Student: How can a nanobody grip a mostly helical surface where greasy methionine, leucine and aromatic side chains lie among polar and charged groups? That is the problem posed by this zinc ribbon domain-containing protein from a Thorarchaeota archaeon.

The target sequence: MTNCPICGRDKQDQFCSYHQTAFDNLKKMHTTWENAAGLSWEDYLDKISDLENTGRWIREVIEFITQQDGL

The starting nanobody: DVQLVESGGGLVQPGGSLRLSCAASGFTSSIALMGWFRQAPGKEREFIGSIDWSDGYTWYAVSEKGRFTISRDNSKNTLYLQMNSLRPEDTAVYYCMALGFISDLTLEDYWGQGTLVTVSS

Computed backbone of the complex, before any changes:
């Protein structure tokens, strides 16, 4: 597949440049919390997605991940 | 500008109590999480606990034995750490941390300057 599964733009890696940046940032920040706090990936994503002001690209990535995985 | 300012540190006797405060200001978007960490001299930074800023749910490091309680005041954007039954081993610089958004694309962790707690007999 050559297109971002979220928005249809050309892929950078798994996603387009915008969604890829959001995804990579989510993973980086979760590493800090996973190692220190024991917060699971699922719980972390759930917390971030519950915020009303979550950025568009971050929210779209979270929704994609949680819908595909049935989480 | 985002700022986290800790206060309430000081000298306390073993068995004593302290309440630390962390005032958050300058956020242009919502704070997602806040937490407390500490670092004793010559040791790695250690997680104490965190609070979900939206609903107030708290969780603590597995190593915590129930002596510390995290709370918040939403109206003041202030995080608290109540420390009871303090021991010399609790001597450290205590740091406040927040996880918040800097753009539509990214979130970032922010750290305060720290407040020193010394527990000495």
């Amino acid at each position: 597949m050559t297109n971002c599964p979220i928005c249809g733009r050309d892929k950078q890696d798994q996603f387009c440049s915008y969604h890829q940046t959001a995804f990579d940032n989510l993973k980086k920040m979760h590493t800090t919390w996973e190692n220190a706090a024991g917060l699971s990936w699922e719980d972390y994503l759930d917390k971030i997605s519950d915020l009303e002001n979550t950025g568009r690209w971050i929210r779209e990535v979270i929704e994609f991940i949680t819908q595909q995985d049935g989480l | 500008d985002v700022q986290l300012v800790e206060s309430g540190g000081g000298l306390v006797q073993p068995g004593g109590s302290l309440r630390l405060s962390c005032a958050a200001s300058g956020f242009t978007s919502s704070i997602a999480l806040m937490g407390w960490f500490r670092q004793a001299p010559g040791k790695e930074r250690e997680f104490i606990g965190s609070i979900d800023w939206s609903d107030g749910y708290t969780w603590y490091a597995v190593s915590e034995k129930g002596r510390f309680t995290i709370s918040r005041d939403n109206s003041k954007n202030t995080l608290y750490l109540q420390m009871n039954s303090l021991r010399p081993e609790d001597t450290a610089v205590y740091y406040c941390m927040a996880l918040g958004f800097i753009s539509d694309l990214t979130l970032e962790d922010y750290w305060g300057q720290g407040t020193l707690v010394t527990v000495s007999s």

Tutor: It has to cover nonpolar surface without stranding polar groups away from water. All structures and outcomes here are computed, not measured, so real binding may differ. Numbering runs sequentially along each chain, with no antibody scheme. Each round alters the best nanobody so far, the parent sequence, and is judged against it.

Student: Verdict on p.Asp104Gly, in CDR3?

Tutor: The starting design cannot be placed reliably on the target, so Asp104 has no known partners. The replacement is predicted to be detrimental. The variant's placement is uncertain too, leaving no contacts to explain why.

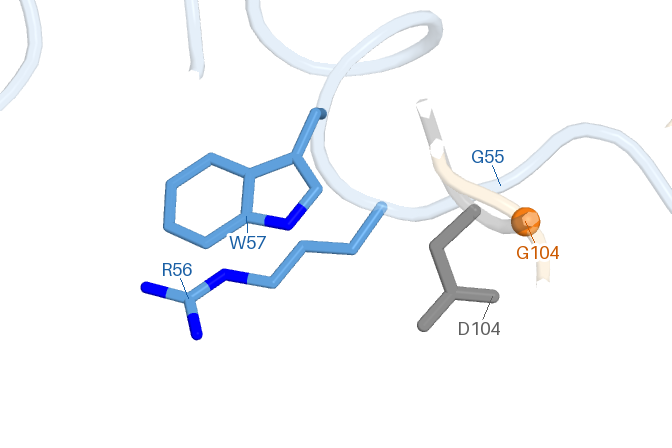
Position 104 in p.Asp104Gly, old side chain gray and new orange, with target Gly55, Arg56 and Trp57 in blue. Dashes in these pictures mark polar contacts in a single prediction; some don't hold up in repeat predictions, and the text doesn't count them.

Student: How does p.Ser54Tyr, in CDR2, look for binding?

Tutor: Ser54 likewise has no assignable contacts. The prediction is unremarkable, with binding about the same. Tyrosine still gives no trustworthy complex, and the parent sequence stays.

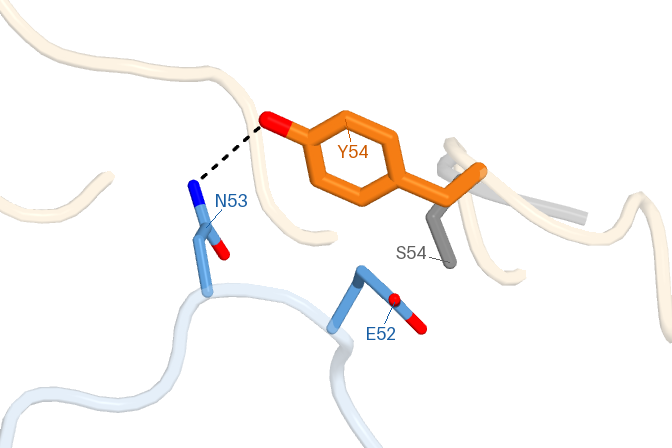
The p.Ser54Tyr site with target Glu52 and Asn53, the old binder superimposed on the new pose.

Student: Would p.Leu107Met with p.Asp109Asn, both in CDR3, make the binder better?

Tutor: Neither old residue has a settled place on the target. Probably, yes: predicted binding improves greatly, and both replacements enter the parent sequence. Met107 rests against target Leu26 and Ile48, its backbone hydrogen-bonding to Asn25. Asn109 lies against target Met29 and Thr32, hydrogen-bonding to the Met29 backbone, Thr32 and Trp33. Flexible methionine may fit better, and a neutral amide is easier to bury than a carboxylate, but this round cannot divide the credit.

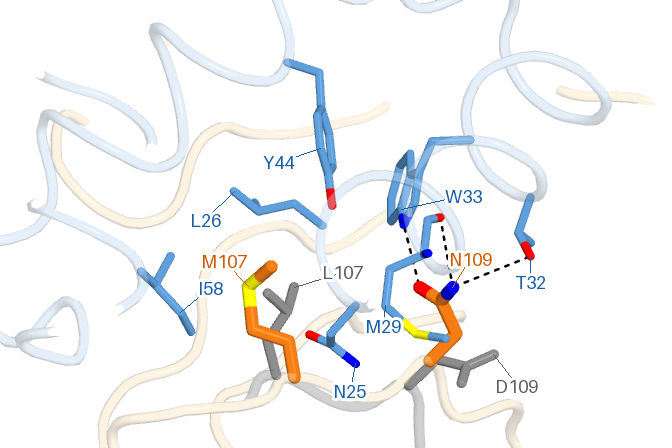
Replacements p.Leu107Met and p.Asp109Asn with target Asn25, Leu26, Met29, Thr32 and Trp33.

Student: What happens to binding if we go with p.Leu105His?

Tutor: Leu105, in CDR3, touches target Tyr18, Thr21 and Trp57. Predicted binding is roughly unchanged, so leucine stays. Histidine meets target Thr21, Ala22 and Trp57, while binder Phe101 loses target Ile48. The ring seems to offer comparable coverage.

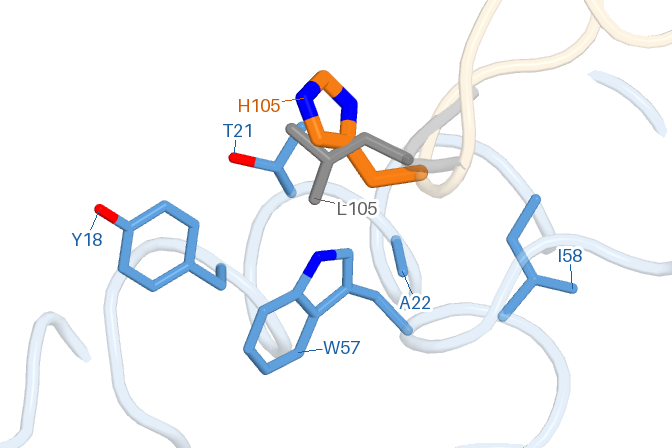
The p.Leu105His site with target Tyr18, Thr21, Ala22 and Trp57.

Student: Verdict on p.Leu99Gln together with p.Asp104Gly?

Tutor: In CDR3, Leu99 contacts target Met29, Trp33 and Tyr44, while Asp104 touches target Gly55 and shares a backbone hydrogen bond with Trp57. The pair is modelled as detrimental and is dropped. Gln99 keeps those neighbours and hydrogen-bonds to each, and Gly104 bonds to the backbones of target Trp57 and Ile58. Binder Phe37 and Met107, however, lose target Ala36 and Leu26 respectively. The added bonds may not repay stripping water from glutamine, or glycine may loosen the loop.

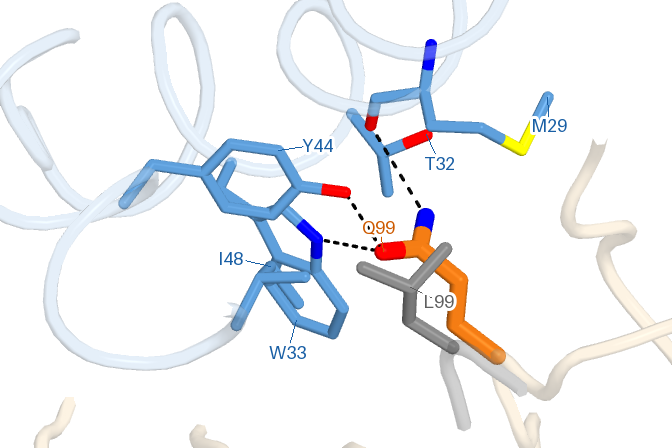
The p.Leu99Gln site with target Met29, Trp33 and Tyr44.

Student: How does p.Met107Tyr look for binding?

Tutor: Met107 sits against target Leu26 and Ile48 and bonds to Asn25. Very poor: predicted binding deteriorates sharply, so methionine remains. The variant no longer docks convincingly, perhaps because a broad, rigid ring cannot fit where a slender chain does.

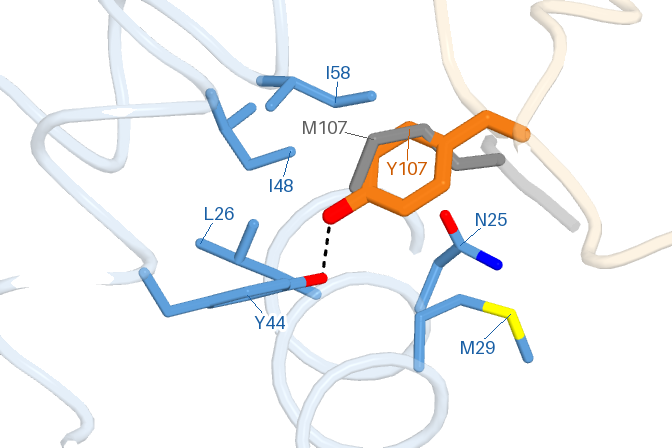
The p.Met107Tyr site with target Asn25, Leu26 and Ile48.

Student: Would p.Ser30Gly, in CDR1, make the binder better?

Tutor: Ser30 only grazes target Asn53. Probably, yes: predicted binding improves, and Gly30 joins the parent sequence. It has no persistent target partner, so contacts do not explain the gain. Glycine might permit a more comfortable loop shape.

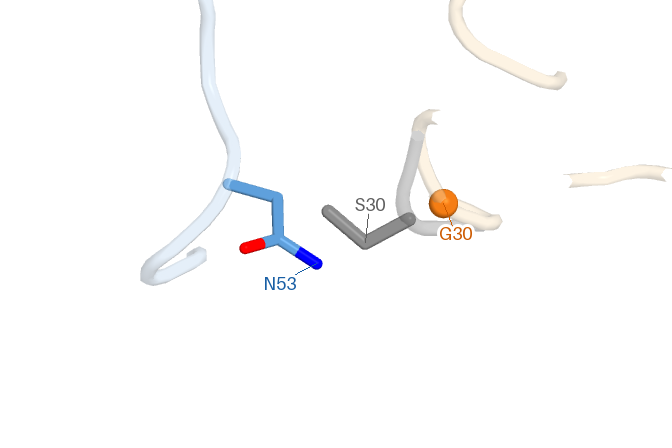
The p.Ser30Gly site with target Asn53.

Student: What happens to binding with p.Leu99Ile?

Tutor: Leu99 now leans on target Met29 and Trp33. Binding is expected to get much weaker, so leucine is kept. Isoleucine touches the same pair, but contacts shift elsewhere: CDR3 gains some, while binder Leu33, Ser54 and Trp59 lose target Lys47, Leu51 and Leu39 respectively. Branching next to the backbone may change how the nanobody seats, suggesting that hydrophobicity alone is not enough.

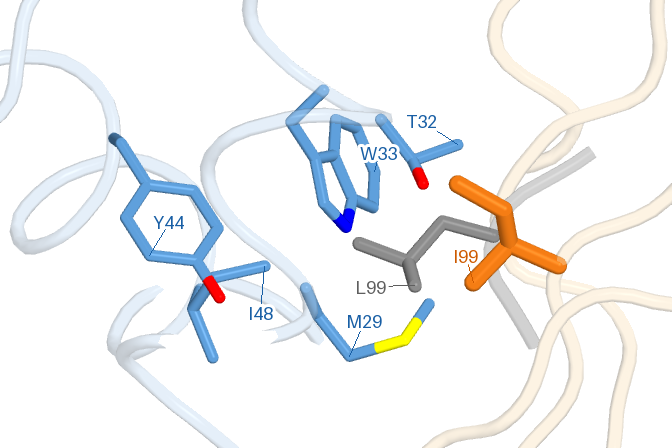
The p.Leu99Ile site with target Met29, Trp33 and Tyr44.

Student: Verdict on p.Asn109Val?

Tutor: In this parent sequence, Asn109 hydrogen-bonds to target Trp33. Strongly detrimental, by prediction, and not retained. Valine touches target Met29, but its side chain cannot hydrogen-bond, and binder Met97 and Leu99 lose target Thr32 and Trp33 respectively. The amide may help organize the surrounding packing.

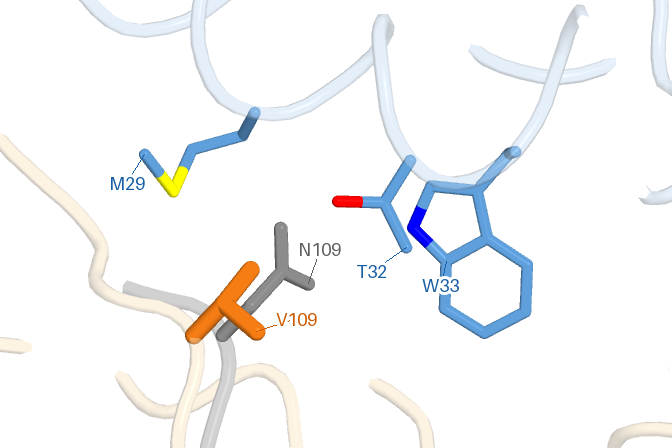
The p.Asn109Val site with target Met29, Thr32 and Trp33.

Student: How does p.Asn109Gly look?

Tutor: The starting point is again the bond to target Trp33. Very poor: computed binding falls steeply, and asparagine stays. Glycine just brushes target Met29, and binder Asp104 loses its backbone bond to target Trp57. Since both a branched and a tiny residue fare badly, the missing amide is the likely common cause.

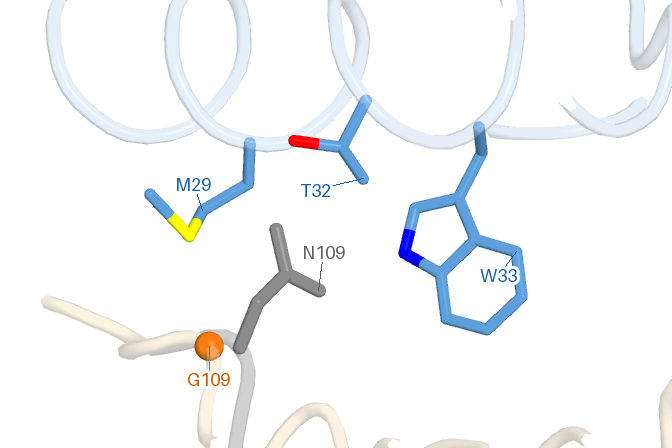
The p.Asn109Gly site with target Met29, Thr32 and Trp33.

Student: Would p.Leu105Tyr make the binder better?

Tutor: Leu105 currently contacts target Tyr18 and Trp57. Probably not; predicted binding looks unchanged, and leucine remains. Tyrosine adds target Thr21 and Ala22, while binder Asp104 loses packing against target Trp57. With histidine also neutral, this position appears tolerant.

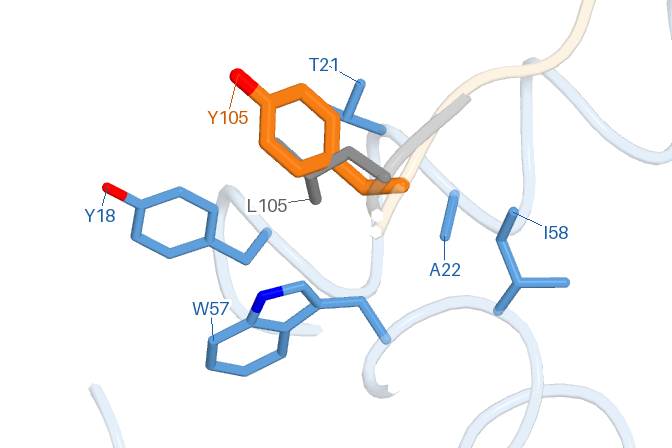
The p.Leu105Tyr site with target Tyr18, Thr21, Ala22 and Trp57.

Student: What happens if we go with p.Ser29Phe and p.Ala32Ser, in CDR1?

Tutor: Ser29 lightly touches target Asn53, and Ala32 skims target Ile48 and Leu51. Modelled binding gets weaker, so neither is kept. Phe29 bonds to target Asn53 through its backbone, Ser32 keeps the faint contacts, and binder Asp52 comes near target Asp50. Charge repulsion, an unused aromatic ring or a hydroxyl beside greasy residues could each contribute.

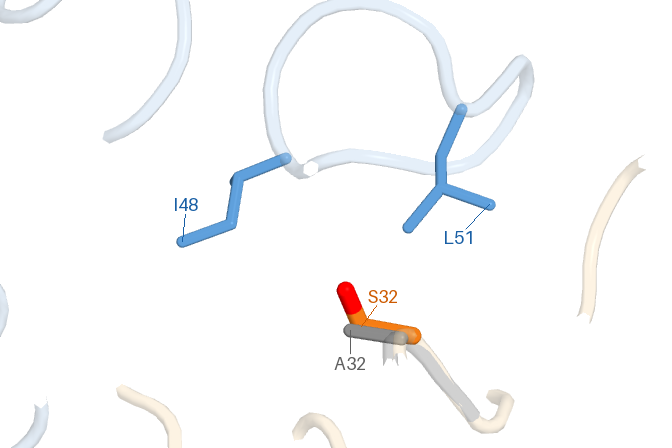
The p.Ala32Ser site with target Ile48 and Leu51.

Student: Verdict on p.Gly35Tyr?

Tutor: Gly35, in CDR1, makes only glancing contact with target Trp33. The prediction is severely detrimental, and glycine stays. No dependable complex emerges, plausibly because the ring needs space that the target's tryptophan occupies.

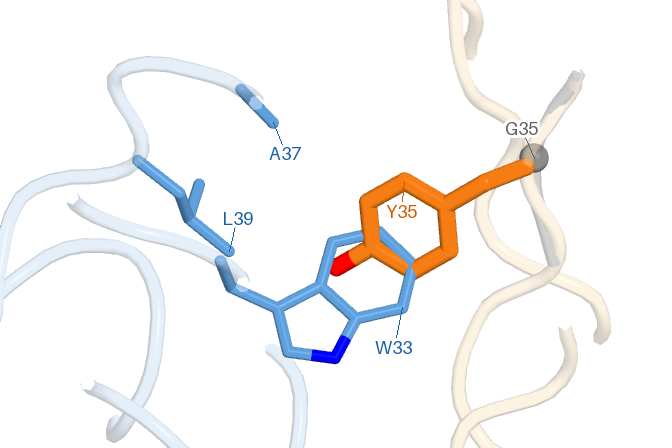
The p.Gly35Tyr variant superimposed on the earlier pose, with target Trp33, Ala37 and Leu39.

Student: How does p.Asp52Trp, in CDR2, look for binding?

Tutor: Asp52 lies against target Lys47 in a salt bridge. Promising: predicted binding improves, and Trp52 enters the parent sequence. It spreads across target Leu39, Tyr44, Lys47, Ile48 and Leu51. Binder Asp55 takes over the salt bridge, and binder Tyr57 meets the lysine as Leu33 and Trp59 leave it. The gain probably comes from covering a nonpolar patch while the charge stays paired.

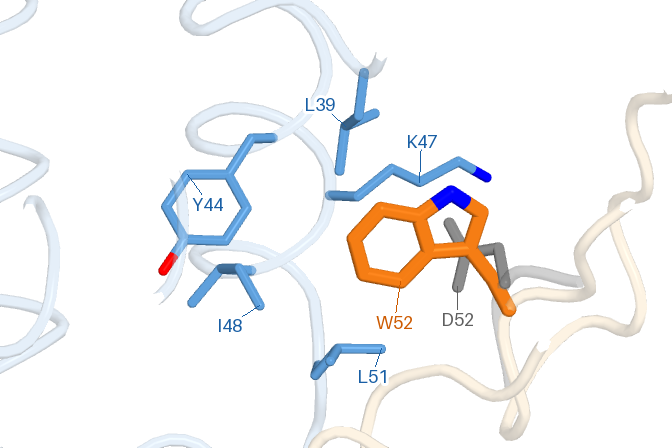
The p.Asp52Trp site with target Leu39, Tyr44, Lys47, Ile48 and Leu51.

Student: Would p.Met97Ala make the binder better?

Tutor: Met97, in CDR3, rests on target Thr32 and Trp33. Probably not; computed binding looks about the same, so methionine is retained. Alanine still reaches target Trp33, which suggests the longer chain adds little.

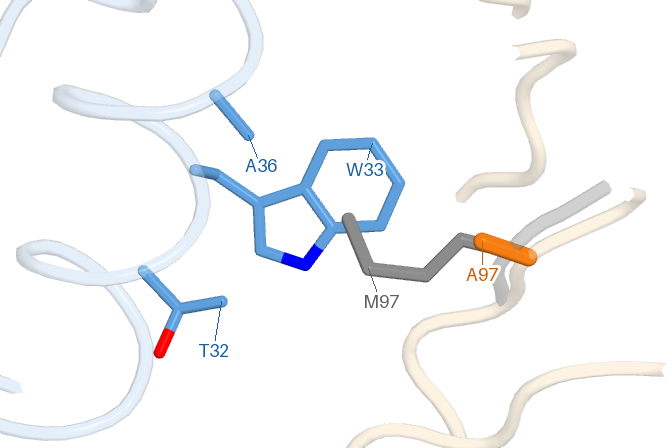
The p.Met97Ala site with target Thr32, Trp33 and Ala36.

Student: What happens to binding with p.Asp55Pro plus p.Leu99Phe?

Tutor: Asp55, in CDR2, pairs with target Lys47, and Leu99 touches target Met29 and Trp33. Binding is predicted to weaken, so the parent sequence stands. Proline has no lasting target contact, while phenylalanine additionally reaches target Tyr44 and Ile48. The lost salt bridge, a constrained loop or crowding by the ring could be responsible; neither replacement is tested alone.

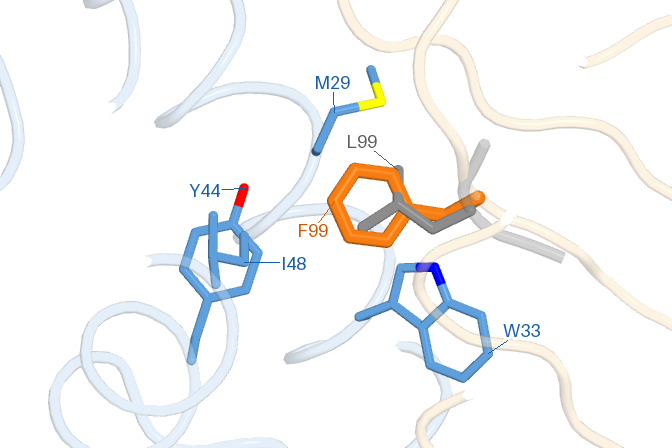
The p.Leu99Phe site with target Met29, Trp33, Tyr44 and Ile48.

Student: Which design comes out best overall?

Tutor: The one carrying p.Ser30Gly, p.Asp52Trp, p.Leu107Met and p.Asp109Asn. It is predicted to bind far better than the start, with a confidently modelled interface.

Its sequence: DVQLVESGGGLVQPGGSLRLSCAASGFTSGIALMGWFRQAPGKEREFIGSIWWSDGYTWYAVSEKGRFTISRDNSKNTLYLQMNSLRPEDTAVYYCMALGFISDLTMENYWGQGTLVTVSS

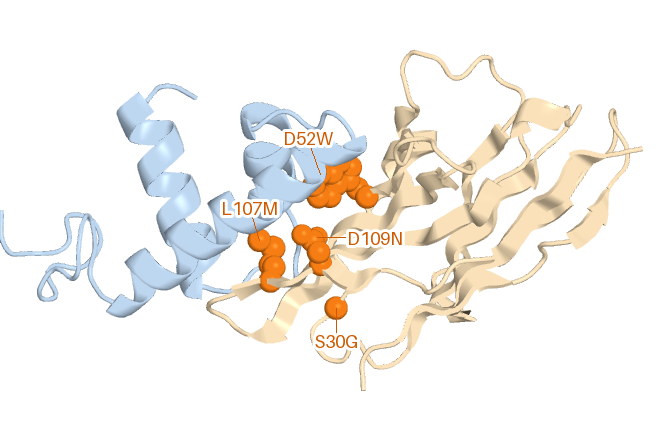
The whole final complex, target pale blue and binder pale orange, with side chains that differ from the start as orange spheres.

Student: So what does this target want from a binder?

Tutor: The predictions favor closely fitted nonpolar side chains with a few well-placed polar links. In CDR3, that means leucine at 99 against target Met29 and Trp33, flexible methionine at 107 against target Leu26 and Ile58, and an amide at 109 bonding to target Trp33. Binder Asp104 adds a backbone bond to target Trp57. In CDR2, they favor tryptophan at 52 over the patch around target Tyr44, with binder Asp55 pairing with target Lys47. Glycine is preferred to serine at binder position 30, while 97 and 105 tolerate the alternatives tried.

They argue against tyrosine's bulk at binder positions 35 and 107, isoleucine's branching at 99, and removing the amide at 109. Glutamine and phenylalanine at 99 are also suspect, though seen only alongside other replacements. Extra contacts alone do not ensure better predicted binding.